# Fitting a nanobody to a mouse DNA cytosine deaminase

The target is the CMP/dCMP-type deaminase domain of mouse single-stranded DNA cytosine deaminase: GRHETYLCYVVKRRDSATSCSLDFGHLRNKSGCHVELLFLRYISDWDLDPGRCYRVTWFTSWSPCYDCARHVAEFLRWNPNLSLRIFTARLYFCEDRKAEPEGLRRL

The starting nanobody, numbered sequentially rather than by an antibody scheme: DVQLVESGGGLVQPGGSLRLSCAASGFISSIITEGWFRQAPGKEREFIGAIHPDVPIEFYAVSEWGRFTISRDNSKNTLYLQMNSLRPEDTAVYYCAASLSELAFDEDDYDYWGQGTLVTVSS

None of these binders has been made or assayed, so every structure and outcome is a prediction.

The site centres on a target strand. The binder's CDR2 and adjoining framework run alongside it, hydrogen-bonding backbone to backbone with target Leu84, Ile86 and Thr88. Binder Val55 and Ile57 meet the neighbouring helix, while CDR3 reaches that helix and the target loop at Ser63 and Pro64.

## CDR3 against the target loops

The first mutant has isoleucine in place of Phe105 and ranks lower than the start. The phenyl ring rests against target Ser63 and Pro64, whereas the isoleucine version cannot be placed reliably. A smaller, branched side chain probably cannot replace that flat face. Phe105 stays.

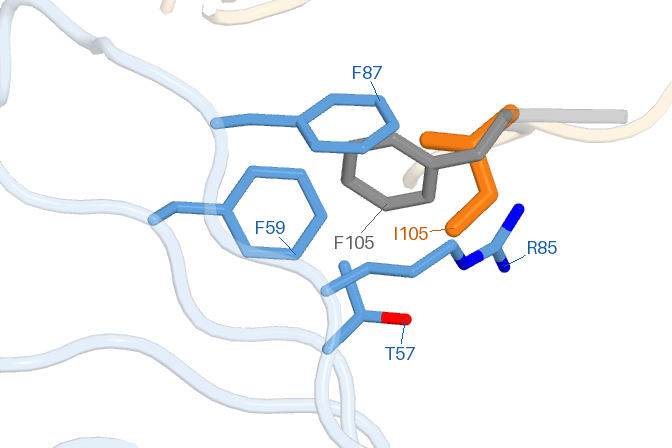
Isoleucine (orange) in place of Phe105 (gray, old binder overlaid on the new pose), with target Thr57, Phe59, Arg85 and Phe87 in blue. The close-ups each come from a single predicted structure, whose polar contacts are dashed; a bond that most other predictions lack is treated as absent in the text.

With tyrosine in place of Asp106, computed binding goes up. Aspartate only grazes target Leu91, but tyrosine lies against target Leu91, Tyr92, Phe93 and Leu104 and hydrogen-bonds to the Tyr92 backbone. This largely hydrophobic patch seems to suit a ring better than a charge. The mutant becomes the running best.

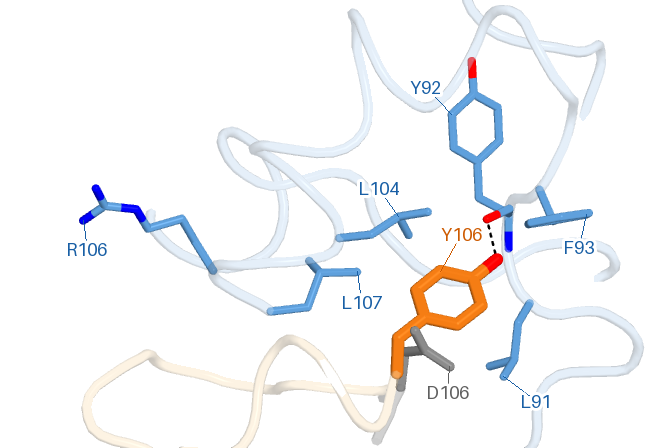
Tyrosine in place of Asp106, with target Leu91, Tyr92, Phe93 and Leu104.

## CDR2 and CDR3 around the helix

Tyrosine in place of Pro56, leucine in place of Ile57 and serine in place of Asp108 together rank higher. Position 56 keeps its contacts, and 108 has no lasting ones either way. Where Ile57 touches target Leu76, leucine also reaches Val72, Leu84 and Ile86. Filling this groove between helix and strand plausibly explains the gain, though leucine is not tested alone. All three edits carry forward.

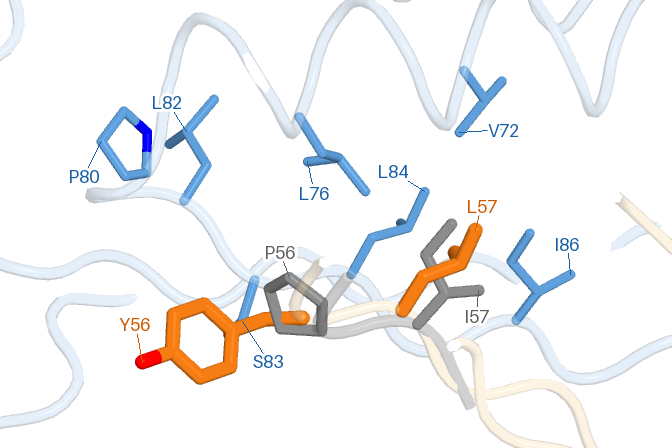
Leucine in place of Ile57 and tyrosine in place of Pro56, with target Val72, Leu76, Ser83 and Leu84.

Tryptophan in place of Phe59, glutamine in place of Leu103 and glutamate in place of Asp109 leave computed binding about level. Tryptophan picks up target Pro64 and Ala69, which position 103 leaves for target Tyr66 and Leu104. The salt bridge from 109 moves from target Arg97 to Arg105. Gains and losses may cancel, and the running best stands.

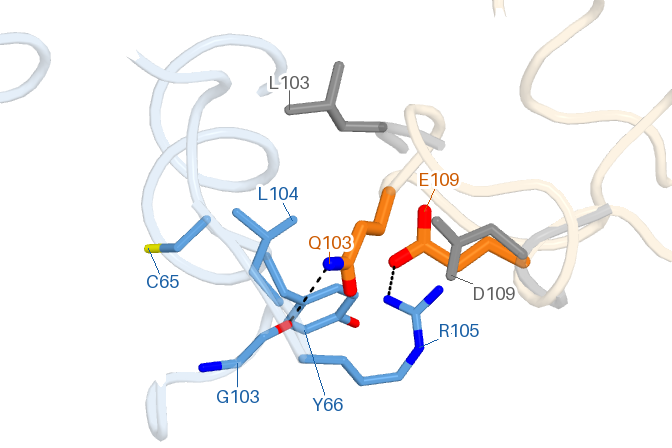
Glutamine in place of Leu103 and glutamate in place of Asp109, poses overlaid, with target Tyr66, Leu104 and Arg105.

A mutant with tryptophan in place of Val55, aspartate in place of Ser101 and tryptophan in place of Asp109 ranks far lower. Position 109 gives up its hydrogen bond to target Tyr66 and salt bridge to Arg97, the binder shifts, and its Phe105 leaves target Ser63 and Pro64. Added bulk or relocated charge could be responsible. None is kept.

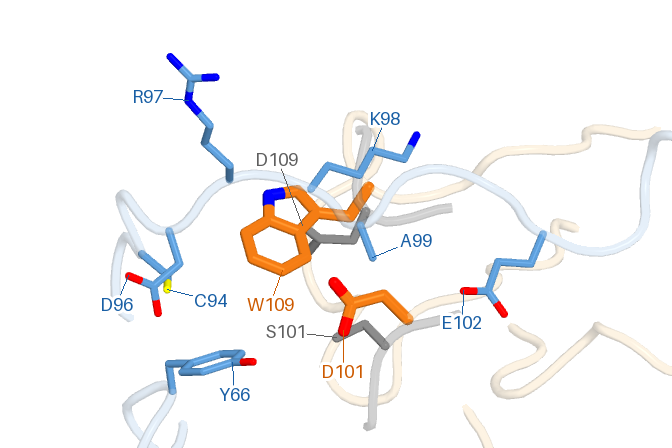
Tryptophan in place of Asp109 and aspartate in place of Ser101, with target Tyr66, Arg97 and Lys98.

Computed binding goes down with threonine in place of Tyr56, glutamine in place of Leu100 and phenylalanine in place of Leu103. Threonine adds a hydrogen bond to the target's Leu82 backbone, and glutamine makes only glancing contact. Phenylalanine moves off target Pro64 and onto Cys65, Tyr66 and Asp67, while binder Asp109 loses Tyr66, perhaps crowded out. The set is dropped.

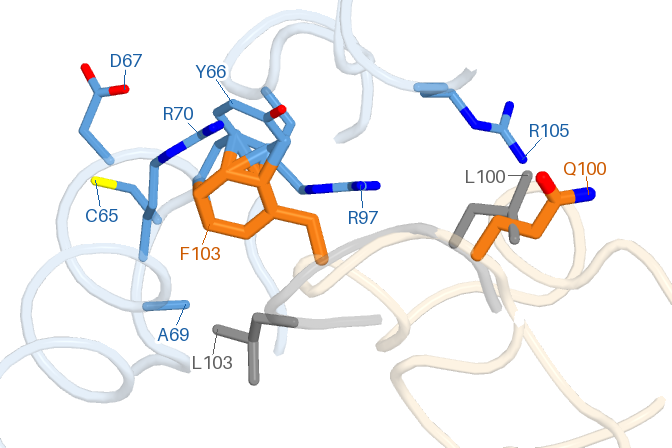
Phenylalanine in place of Leu103 and glutamine in place of Leu100, with target Cys65, Tyr66, Asp67 and Arg105.

## The strand and its neighbouring groove

Methionine in place of Glu58 is predicted to be very harmful. Glutamate pairs its backbone with target Leu84 and Ile86 and lays its side chain along Arg85. Methionine could offer the same backbone bonds, yet no dependable binding arrangement emerges, suggesting that the negative charge beside arginine matters.

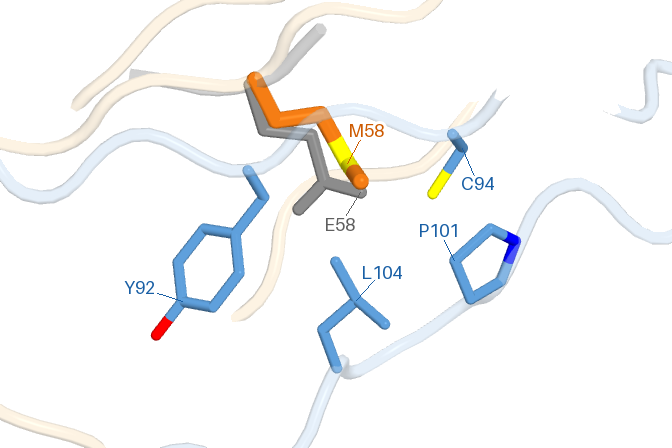
Methionine in place of Glu58, poses overlaid, with target Tyr92, Cys94, Pro101 and Leu104.

Aspartate in place of Leu57 sends computed binding sharply down. Leucine sits among target Val72, Leu76, Leu84 and Ile86, and with aspartate the binder's placement becomes uncertain. Burying a carboxylate there would likely strip away its water without supplying polar partners. Leu57 and Glu58 both remain.

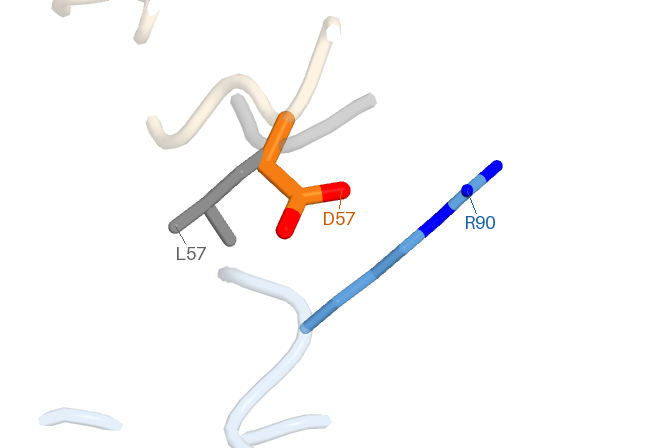
Aspartate in place of Leu57, poses overlaid, with target Arg90.

Combining aspartate in place of Glu58, glutamate in place of Ser101 and valine in place of Leu103 ranks lower. Asp58 preserves the strand pairing and forms a salt bridge with target Arg85. The cost may therefore lie with Val103, which loses target Pro64, or Glu101, which merely brushes target Leu107. The running best is unchanged.

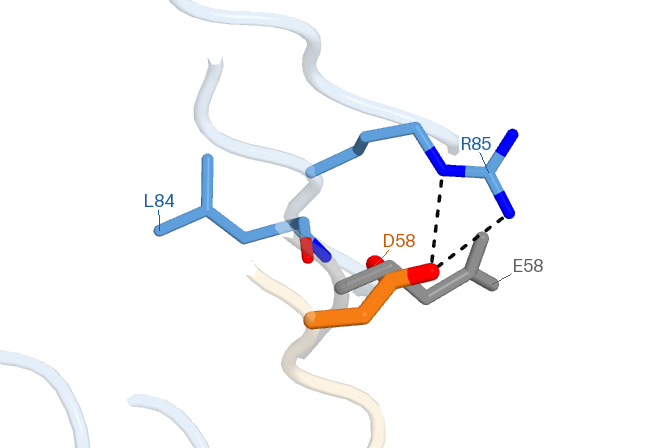
Aspartate in place of Glu58, with target Leu84 and Arg85.

Methionine in place of both Tyr56 and Leu57, with glutamine in place of Ser101, ranks far lower. Met56 retains tyrosine's contacts, but Met57 trades target Val72 and Ile86 for Ala73, Gln101 meets target Leu107, and the binder moves. Poorer filling of the groove is one possible cause. These edits are discarded.

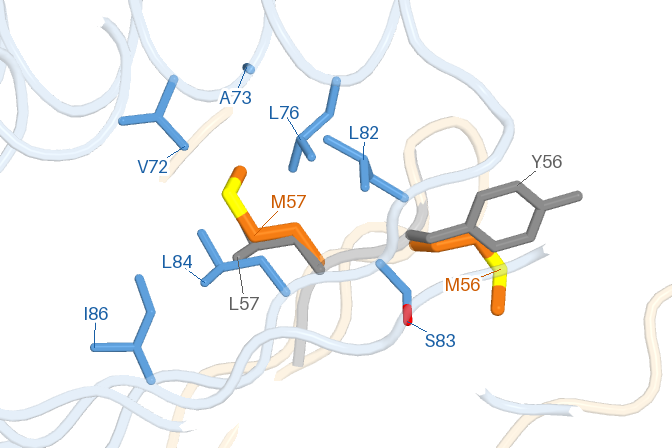
Methionine in place of Leu57 and Tyr56, with target Val72, Ala73, Leu76 and Ile86.

## The loops at either end of the helix

Tyrosine in place of Phe105 is predicted to be harmless, with no clear gain. The ring keeps target Ser63 and Leu91 while exchanging Pro64 and Thr88 for Phe93. Set beside the isoleucine result, this suggests a preference for an aromatic ring. The running best keeps phenylalanine.

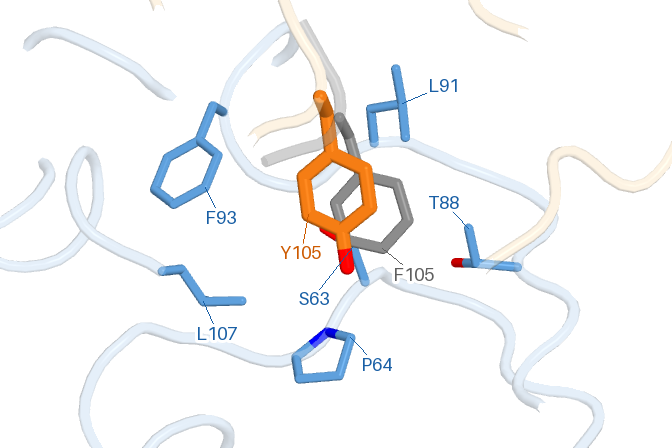
Tyrosine in place of Phe105, with target Ser63, Pro64, Leu91 and Phe93.

Valine in place of His52, tryptophan in place of Val55 and glutamine in place of Tyr56 lower computed binding. Position 52 has little contact to lose, and glutamine gains a hydrogen bond to the target's Pro80 backbone. Tryptophan trades target Leu76 for Ala73. In both Trp55 mutants, binder Phe105 loses target Ser63 and Pro64, which casts suspicion on bulk at 55 without isolating it. Nothing carries forward.

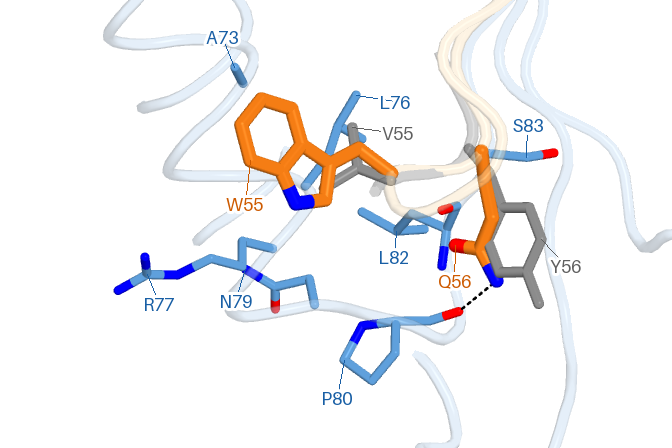
Glutamine in place of Tyr56 and tryptophan in place of Val55, with target Ala73, Leu76, Arg77 and Pro80.

Asparagine in place of Tyr56 is predicted to be helpful. It holds the existing contacts with target Ser83 and Leu84 and adds hydrogen bonds to the backbone of Pro80 and Leu82. Its short amide appears well spaced to bridge them, whereas threonine reaches only Leu82 and glutamine only Pro80. Asn56 joins the running best.

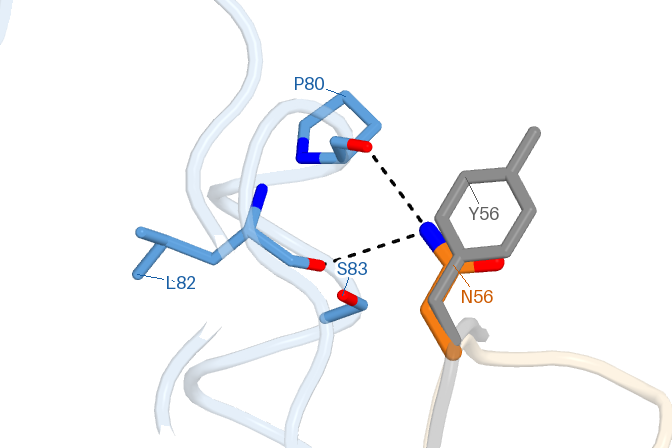
Asparagine in place of Tyr56, with target Pro80, Leu82 and Ser83.

## The flanks of CDR3

With aspartate in place of Ser101, the mutant ranks far lower. Serine has no persistent target partner, and aspartate only skims target Tyr66, so local contacts do not explain the drop. Elsewhere, binder Phe105 and Tyr106 lose their packing against target Leu91, hinting that the charge rearranges CDR3. Ser101 stays.

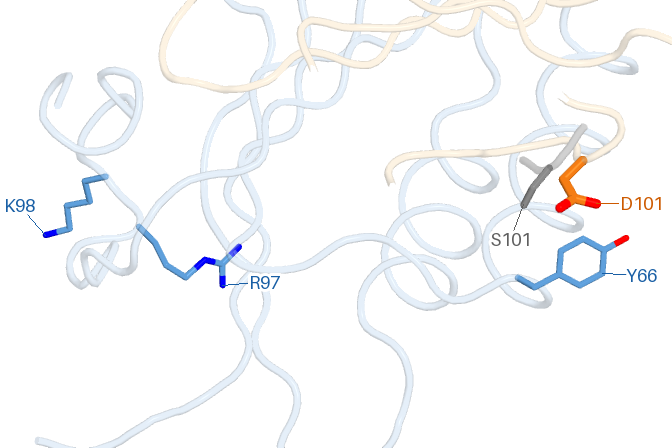
Aspartate in place of Ser101, with target Tyr66, Arg97 and Lys98.

Glutamate in place of Asp109 ranks about the same. In this running best, aspartate has no stable hold on the target, and the longer acid scarcely reaches target Phe93 and Cys94. Little seems to be at stake, and the edit is not adopted.

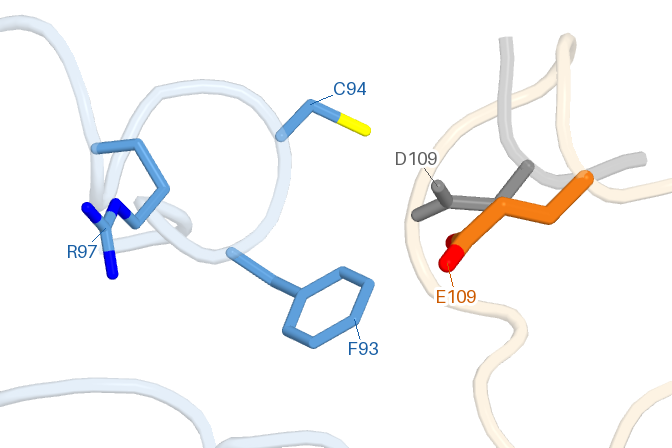
Glutamate in place of Asp109, with target Phe93, Cys94 and Arg97.

Methionine in place of Leu103 leaves computed binding essentially unchanged. It extends beyond target Pro64 to Ala69, Val72 and Ile86, but binder Leu57 loses Val72 and binder Glu58 loses its packing against target Arg85. Contact may simply be redistributed. Leucine remains.

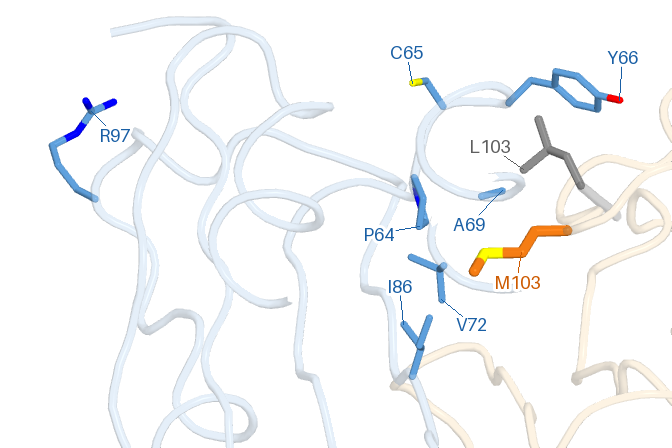
Methionine in place of Leu103, with target Pro64, Ala69, Val72 and Ile86.

## The whole interface

The overall best carries Asn56, Leu57, Tyr106 and Ser108. It ranks far higher than the start, with moderate confidence in its predicted interface.

Its sequence: DVQLVESGGGLVQPGGSLRLSCAASGFISSIITEGWFRQAPGKEREFIGAIHPDVNLEFYAVSEWGRFTISRDNSKNTLYLQMNSLRPEDTAVYYCAASLSELAFYESDYDYWGQGTLVTVSS

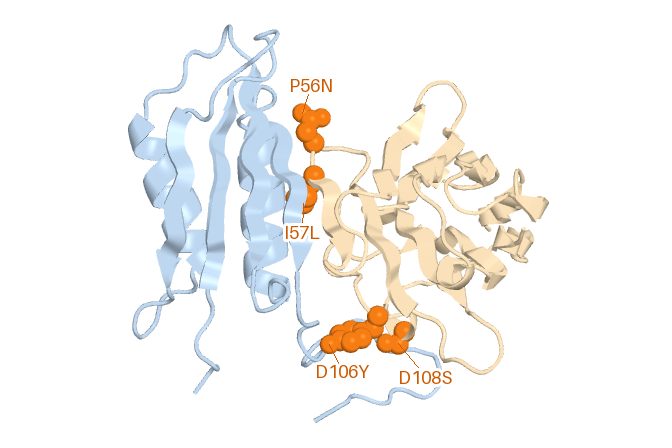
The final complex, with the target pale blue, the binder pale orange and side chains that differ from the start as orange spheres.

The predictions favor a binder that pairs its backbone with the target strand through positions 56, 58, 60 and 62. Along that stretch they prefer a short amide at 56 for the target's exposed backbone, leucine at 57 for the hydrophobic groove, and an acid at 58 beside target Arg85. In CDR3 they favor aromatic rings at 105 and 106, covering the target loops around Ser63 and Leu91.

They tolerate methionine at 103, tyrosine at 105 and glutamate at 109. They argue against aspartate at 57 or 101, methionine at 58, isoleucine at 105 and, less certainly, tryptophan at 55.